# Redesigning a minibinder for integration host factor subunit alpha

The target is bacterial integration host factor subunit alpha.

Target sequence: MALTKEKIIEALFEEIDIPKSESRRLVENTLEIIKSALESGEDVLLSGFGKFVVKRKQPRRGRNPQTKQDIQLRARKVVVFKVSGVLRTNINNGHYAG

Starting binder sequence: DVLERLIAKYLAEVGDDGAARRRVIRNVRRAFSSLIRILMRLFVEYVKNAPPPAPDDDDDDDDDDDDDAHDPASIIIARWFLRQLNQ

All structures and effects described here are model predictions, and none has been checked by experiment.

## 1. Positions 39, 43 and 75

This variant changes binder L to M at position 39, F to M at position 43 and I to R at position 75. In helix 2, L39 packs against target I8 and F49, and F43 against target L3 and F49; I75 has no steady partner.

Predicted stability is essentially unchanged, so the starting design remains the current lead. Both methionines keep the old contacts, suggesting that a flexible nonpolar chain suits this patch, while R75 stays unengaged.

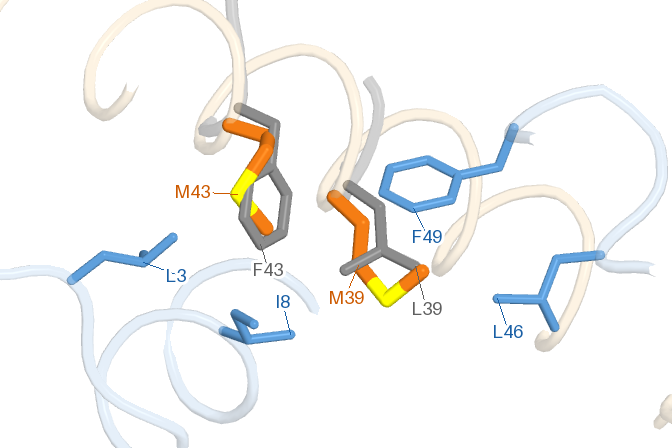
The L39M and F43M swaps near target L3, I8, L46 and F49, with old side chains gray, new ones orange and target residues blue. Only one of the repeated predictions is pictured each time, with dashes for its possible hydrogen bonds; the text goes by what most predictions agree on, which may be fewer bonds.

## 2. Positions 62 and 77

The swaps are D to E at position 62 and I to N at position 77. Loop residue D62 makes no steady contact, while I77, in helix 4, rests on target F49 and F81.

The pair is predicted to destabilize the complex and is dropped. The binder shifts, N77 only grazes target V79, and E62 finds no partner. A polar amide probably suits the aromatic patch poorly, although that swap is not tested alone.

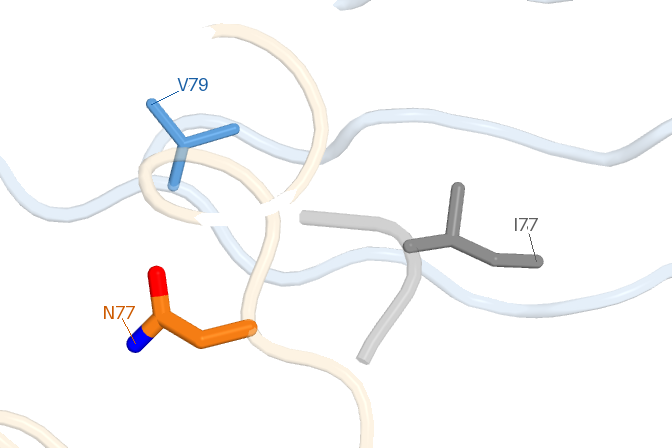
The I77N swap near target V79, with the old binder overlaid on the new pose.

## 3. Positions 1, 48 and 86

Here the binder takes D to T at position 1, K to H at position 48 and N to V at position 86. D1 brushes target L45, K48 brushes target I91 and G94, and N86 has no steady contact.

The model predicts no real change, and the current lead stands. H48 packs on both neighbors and hydrogen-bonds to the backbone of target I91, while T1 and V86 are unengaged. Weaker packing by binder F32 and I36 may offset the gain.

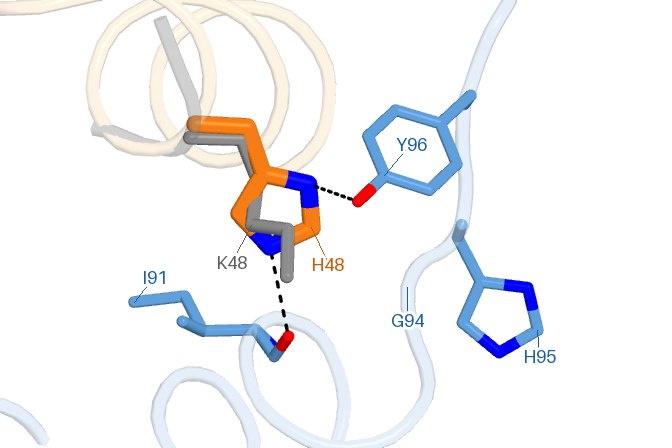
The K48H swap beside target I91, G94, H95 and Y96.

## 4. Positions 6 and 35

This variant combines L to M at position 6 with L to H at position 35. Binder L6, in helix 1, touches target L26, N29 and I33; L35 touches target T30.

The complex is predicted to be about as stable, so neither swap is kept. M6 adds target T30, and H35 hydrogen-bonds to it while reaching target L12, L26 and V27. The cost of burying a polar ring may cancel these additions.

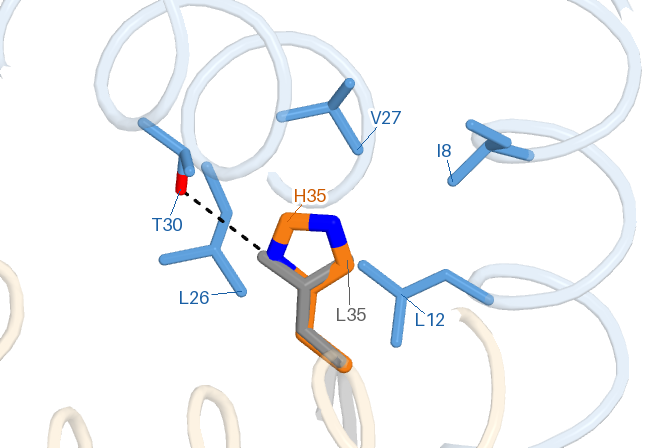
The L35H swap among target I8, L12, L26, V27 and T30.

## 5. Positions 40, 41 and 46

Helix 2 receives M to K at position 40, R to K at position 41 and Y to F at position 46. M40 packs on target F49, V86 and L87, R41 skims target A11 and E15, and Y46 lies against target L3.

Predicted stability holds level, and the current lead stays. K40 retains target F49 and L87, presumably through its hydrocarbon stem, and K41 merely grazes target Y96. F46 still meets target L3, so the tyrosine hydroxyl seems dispensable.

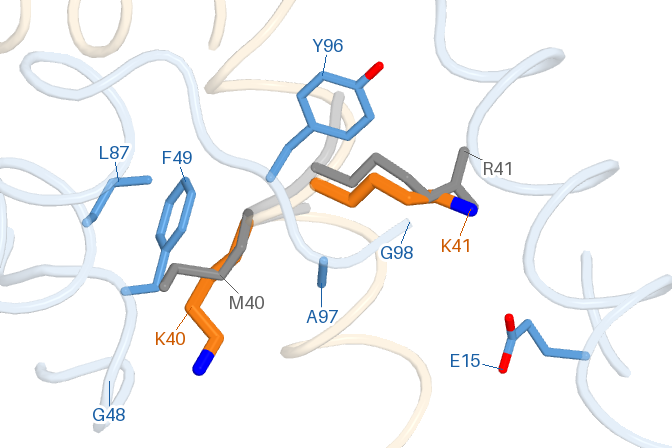
The M40K and R41K swaps with target E15, G48, F49, L87 and Y96 among the surrounding residues.

## 6. Positions 43, 73 and 85

The swaps are F to R at position 43, A to L at position 73 and L to I at position 85. Binder F43 contacts target L3 and F49, A73 lightly touches target V83 and I91, and L85 meets target L31 and K35.

Together they are predicted to destabilize the complex greatly and are discarded. L73 packs more closely, but R43 trades target L3 for L87, and I85 loses target L31. A charge in the nonpolar center is a plausible cause, as is the poorer reach of isoleucine.

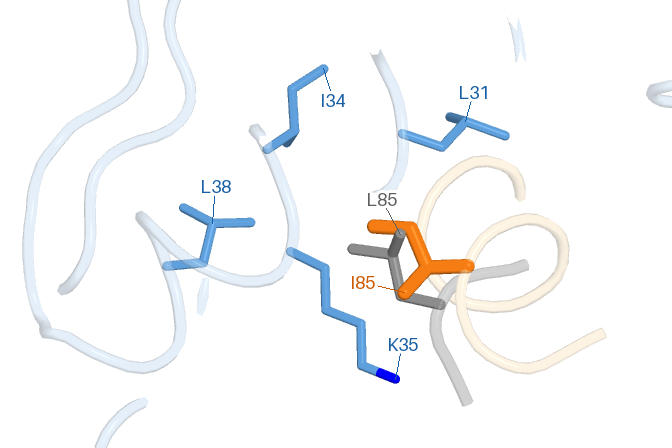
The L85I swap near target L31, I34, K35 and L38.

## 7. Positions 42 and 43

This variant pairs L to N at position 42 with F to M at position 43. Binder L42 sits against target L3 and I8, and F43 against target L3 and F49.

The prediction shows little difference, leaving the current lead in place. Both replacements retain their partners. Position 42 apparently tolerates a small polar group, and methionine again seems an adequate substitute at 43.

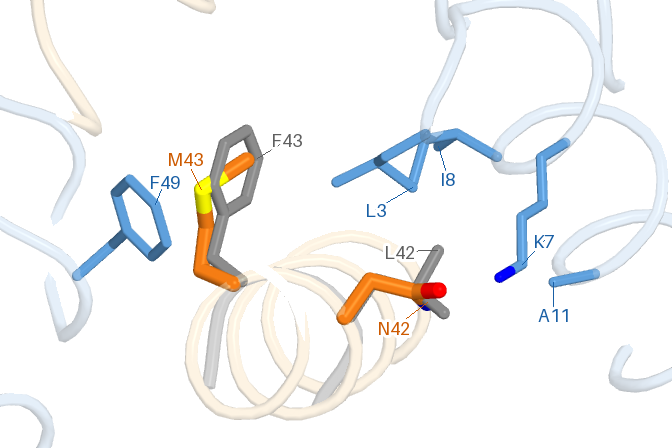
The L42N and F43M swaps beside target L3, K7, I8, A11 and F49.

## 8. Positions 46 and 47

Next come Y to M at position 46 and V to L at position 47. The original binder residues touch target L3 and I91, respectively.

The effect on predicted stability is negligible, and neither swap is retained. Each new side chain keeps the same partner, probably just exchanging one adequate nonpolar surface for another.

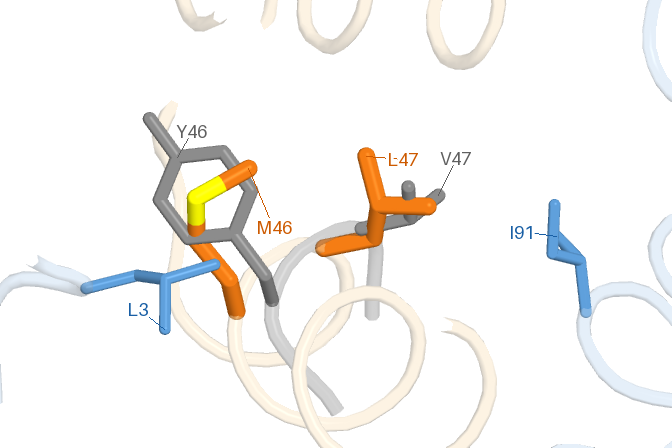
The Y46M and V47L swaps with target L3 and I91.

## 9. Positions 48 and 74

The binder takes K to L at position 48 and S to P at position 74. K48 skims target I91 and G94, while S74, in helix 4, hydrogen-bonds to the backbone of target F81.

This is predicted to be neutral, so the current lead is unchanged. L48 packs on target G94 and H95, and P74 on target V83. That packing, or a new salt bridge between binder D64 and target K55, may compensate for the lost hydrogen bond.

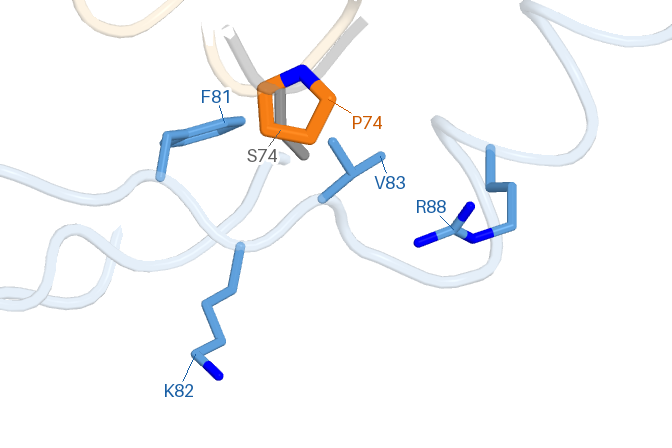
The S74P swap near target F81, K82, V83 and R88.

## 10. Positions 6, 9 and 45

The swaps are L to F at position 6, K to R at position 9 and E to D at position 45. Binder L6 touches target L26, N29 and I33, K9 touches target N29, and E45 has no steady partner.

The variant is predicted to destabilize the complex and is set aside. F6 adds target T30, R9 moves to target I33, and D45 remains unengaged. Binder Y10 loses target L26, but it also does so in neutral variant 4, so the contacts give no clear explanation.

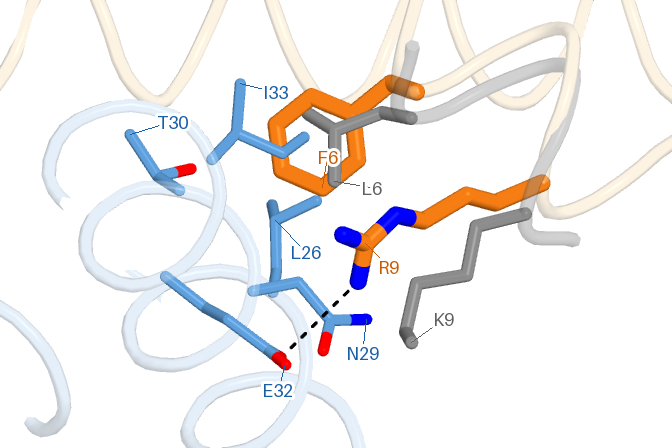
The L6F and K9R swaps facing target L26, N29, T30, E32 and I33.

## 11. Positions 46 and 62

This variant introduces Y to E at position 46 and D to L at position 62. Binder Y46 packs on target L3; D62 has no steady contact.

These swaps are predicted to stabilize the complex, and the variant becomes the current lead. E46 keeps its packing and adds a hydrogen bond to the backbone of target L3, which the earlier phenylalanine and methionine side chains cannot offer. L62 packs on target K57 and V78. Either swap could account for the gain.

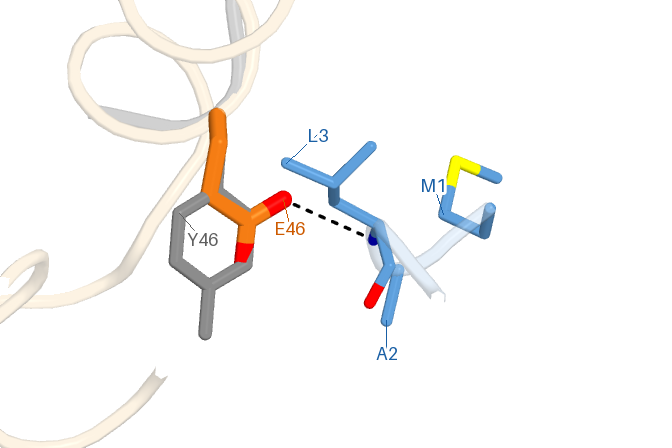
The Y46E swap beside target M1, A2 and L3.

## 12. Positions 32 and 80

With E46 and L62 in place, the swaps are F to M at position 32 and W to F at position 80. Binder F32 grazes target L26, T30 and L46. W80 packs on target L3, T4, K5 and I8 and hydrogen-bonds to the L3 backbone.

The model predicts a less stable complex, and both swaps are dropped. M32 remains marginal, while F80 loses target K5 and the hydrogen bond. The missing indole NH is a likely contributor.

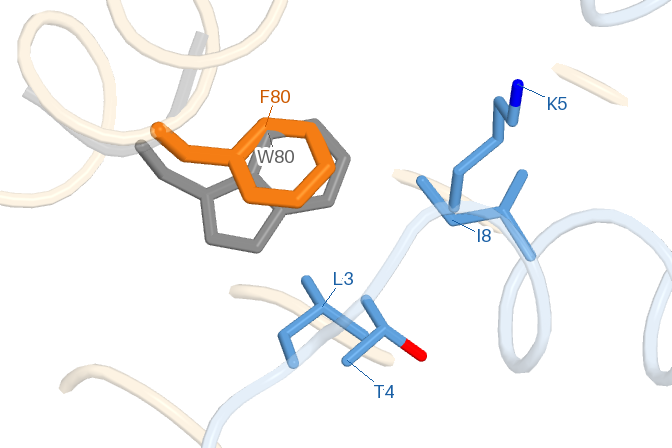
The W80F swap against target L3, T4, K5 and I8.

## 13. Positions 9, 40 and 85

The binder takes K to L at position 9, M to R at position 40 and L to F at position 85. K9 touches target N29; M40 touches target G48, F49, V86 and L87; and L85 touches target L31 and K35.

The combination is predicted to stabilize the complex and becomes the current lead. L9 keeps its partner, and F85 extends to target I34. R40 preserves the packing and hydrogen-bonds to the backbone of target G48, a bond not seen with lysine. Better filling and the added bond may both help.

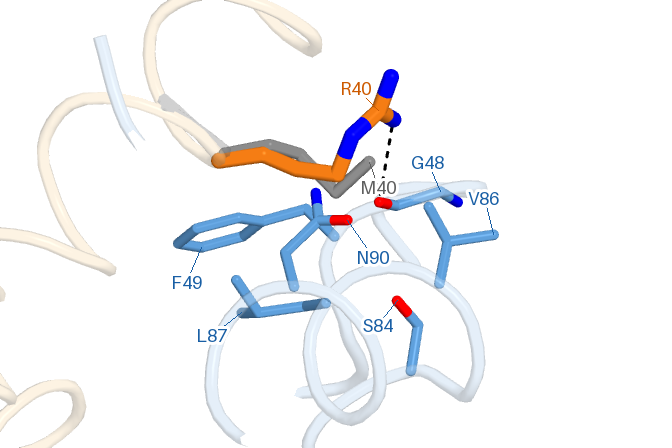
The M40R swap among target G48, F49, S84, V86, L87 and N90.

## 14. Positions 6, 13 and 71

The swaps are L to W at position 6, E to P at position 13 and D to N at position 71. Binder L6 packs on target L26, N29 and I33, while E13 and D71 form salt bridges with target R25 and R88, respectively.

A large destabilization is predicted, so the current lead stays. Both salt bridges vanish, and W6 hydrogen-bonds to target T30 but gives up N29 and I33. Proline may also disturb helix 1, though the causes cannot be separated.

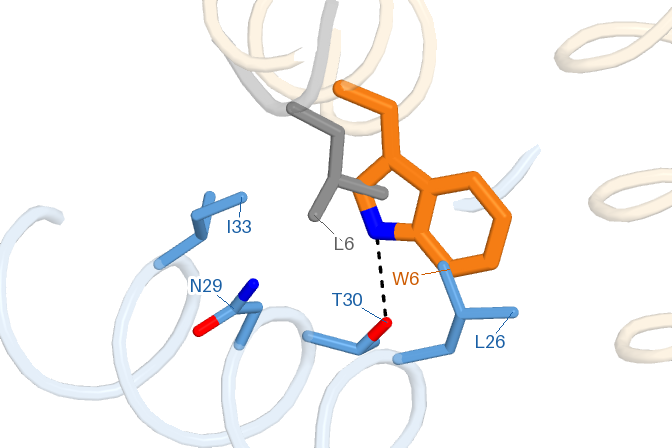
The L6W swap near target L26, N29, T30 and I33.

## 15. Positions 30 and 82

This variant carries R to F at position 30 and L to R at position 82. Binder R30 has no steady partner, and L82 only brushes target V79.

Predicted stability hardly moves, and neither swap is kept. F30 reaches target I16, while R82 is unengaged. Any gain may be offset as binder D58 loses its salt bridge with target R76.

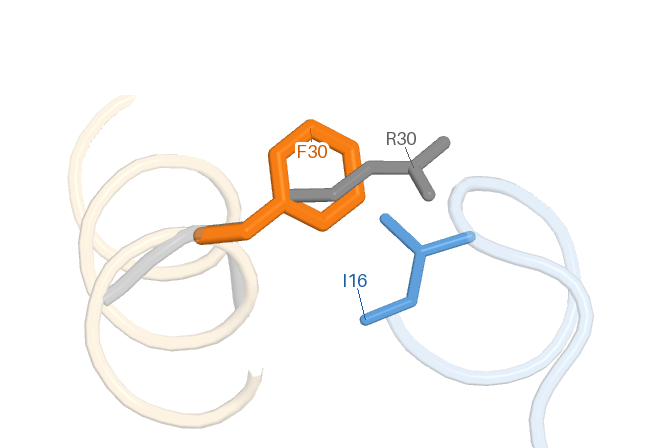
The R30F swap beside target I16.

## 16. Positions 31, 43 and 81

The swaps are A to M at position 31, F to Y at position 43 and F to Y at position 81. Binder A31 skims target L12, I16 and L26; F43 packs on target L3 and F49; and binder F81 packs on target L31, F49 and F52.

The set is predicted to destabilize the complex severely and is discarded. M31 reaches target I16 and I18, and both tyrosines keep the old partners. The contacts explain little, but burying hydroxyls without hydrogen-bond partners could be costly.

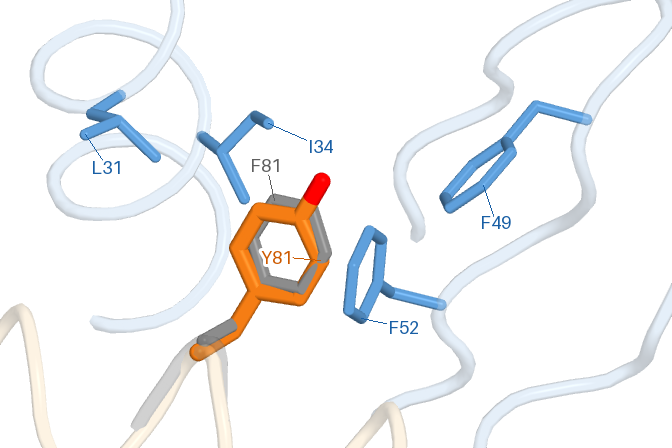
The F81Y swap among target L31, I34, F49 and F52.

## 17. Positions 9, 75 and 85

Here the binder takes L to A at position 9, I to L at position 75 and F to L at position 85. L9 touches target N29, I75 has no steady contact, and F85 packs on target L31, I34 and K35.

The variant is predicted to destabilize the complex, so the current lead stands. A9 loses its contact, L75 gains none, and L85 no longer reaches target I34. Binder R40 also stops packing on target G48. The smaller side chains probably leave the interface less well filled.

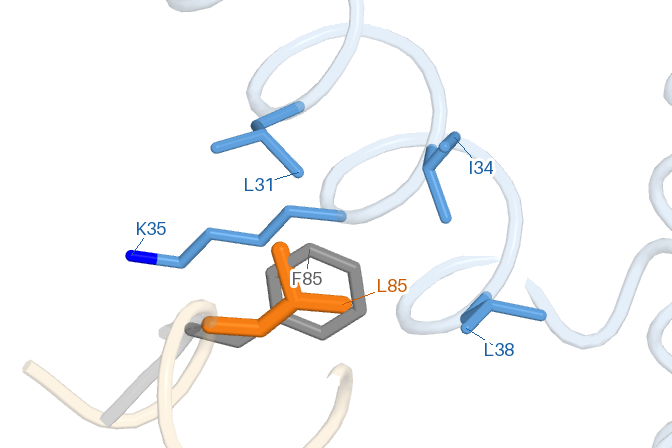
The F85L swap near target L31, I34, K35 and L38.

## The final design

The best design is variant 13, which carries K9L, M40R, Y46E, D62L and L85F. Its complex is predicted to be far more stable than the starting one, and the interface is modelled with confidence, although L62 is no longer among its steady contacts.

Final binder sequence: DVLERLIALYLAEVGDDGAARRRVIRNVRRAFSSLIRILRRLFVEEVKNAPPPAPDDDDDDLDDDDDDAHDPASIIIARWFLRQFNQ

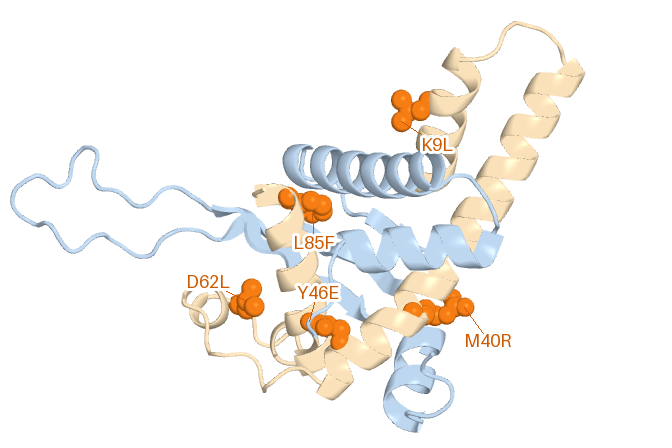
The final complex, with the target pale blue, the binder pale orange and side chains that differ from the start shown as orange spheres.

## What this target wants from a binder

The predictions favor a nonpolar center, with binder positions 39, 43, 77 and 81 gathered around target F49. Methionine is tolerated at 39 and 43, while the best design keeps isoleucine at 77 and phenylalanine at 81. They also favor phenylalanine at 85 against target L31 and I34, and leucines at 6 and 9 along the target helix bearing N29.

Around that center, the favored side chains both pack and hydrogen-bond to the target backbone: binder E46 and W80 at target L3, and binder R40 at target G48. The favored design also retains salt bridges from binder E13, D58 and D71 to target R25, R76 and R88.

The predictions argue against charged or polar groups at binder positions 43, 77 and 81, aromatic bulk at 6, proline at 13, and smaller side chains at 9, 80 and 85. These cautions all come from combined swaps, so each is an inference rather than an isolated effect.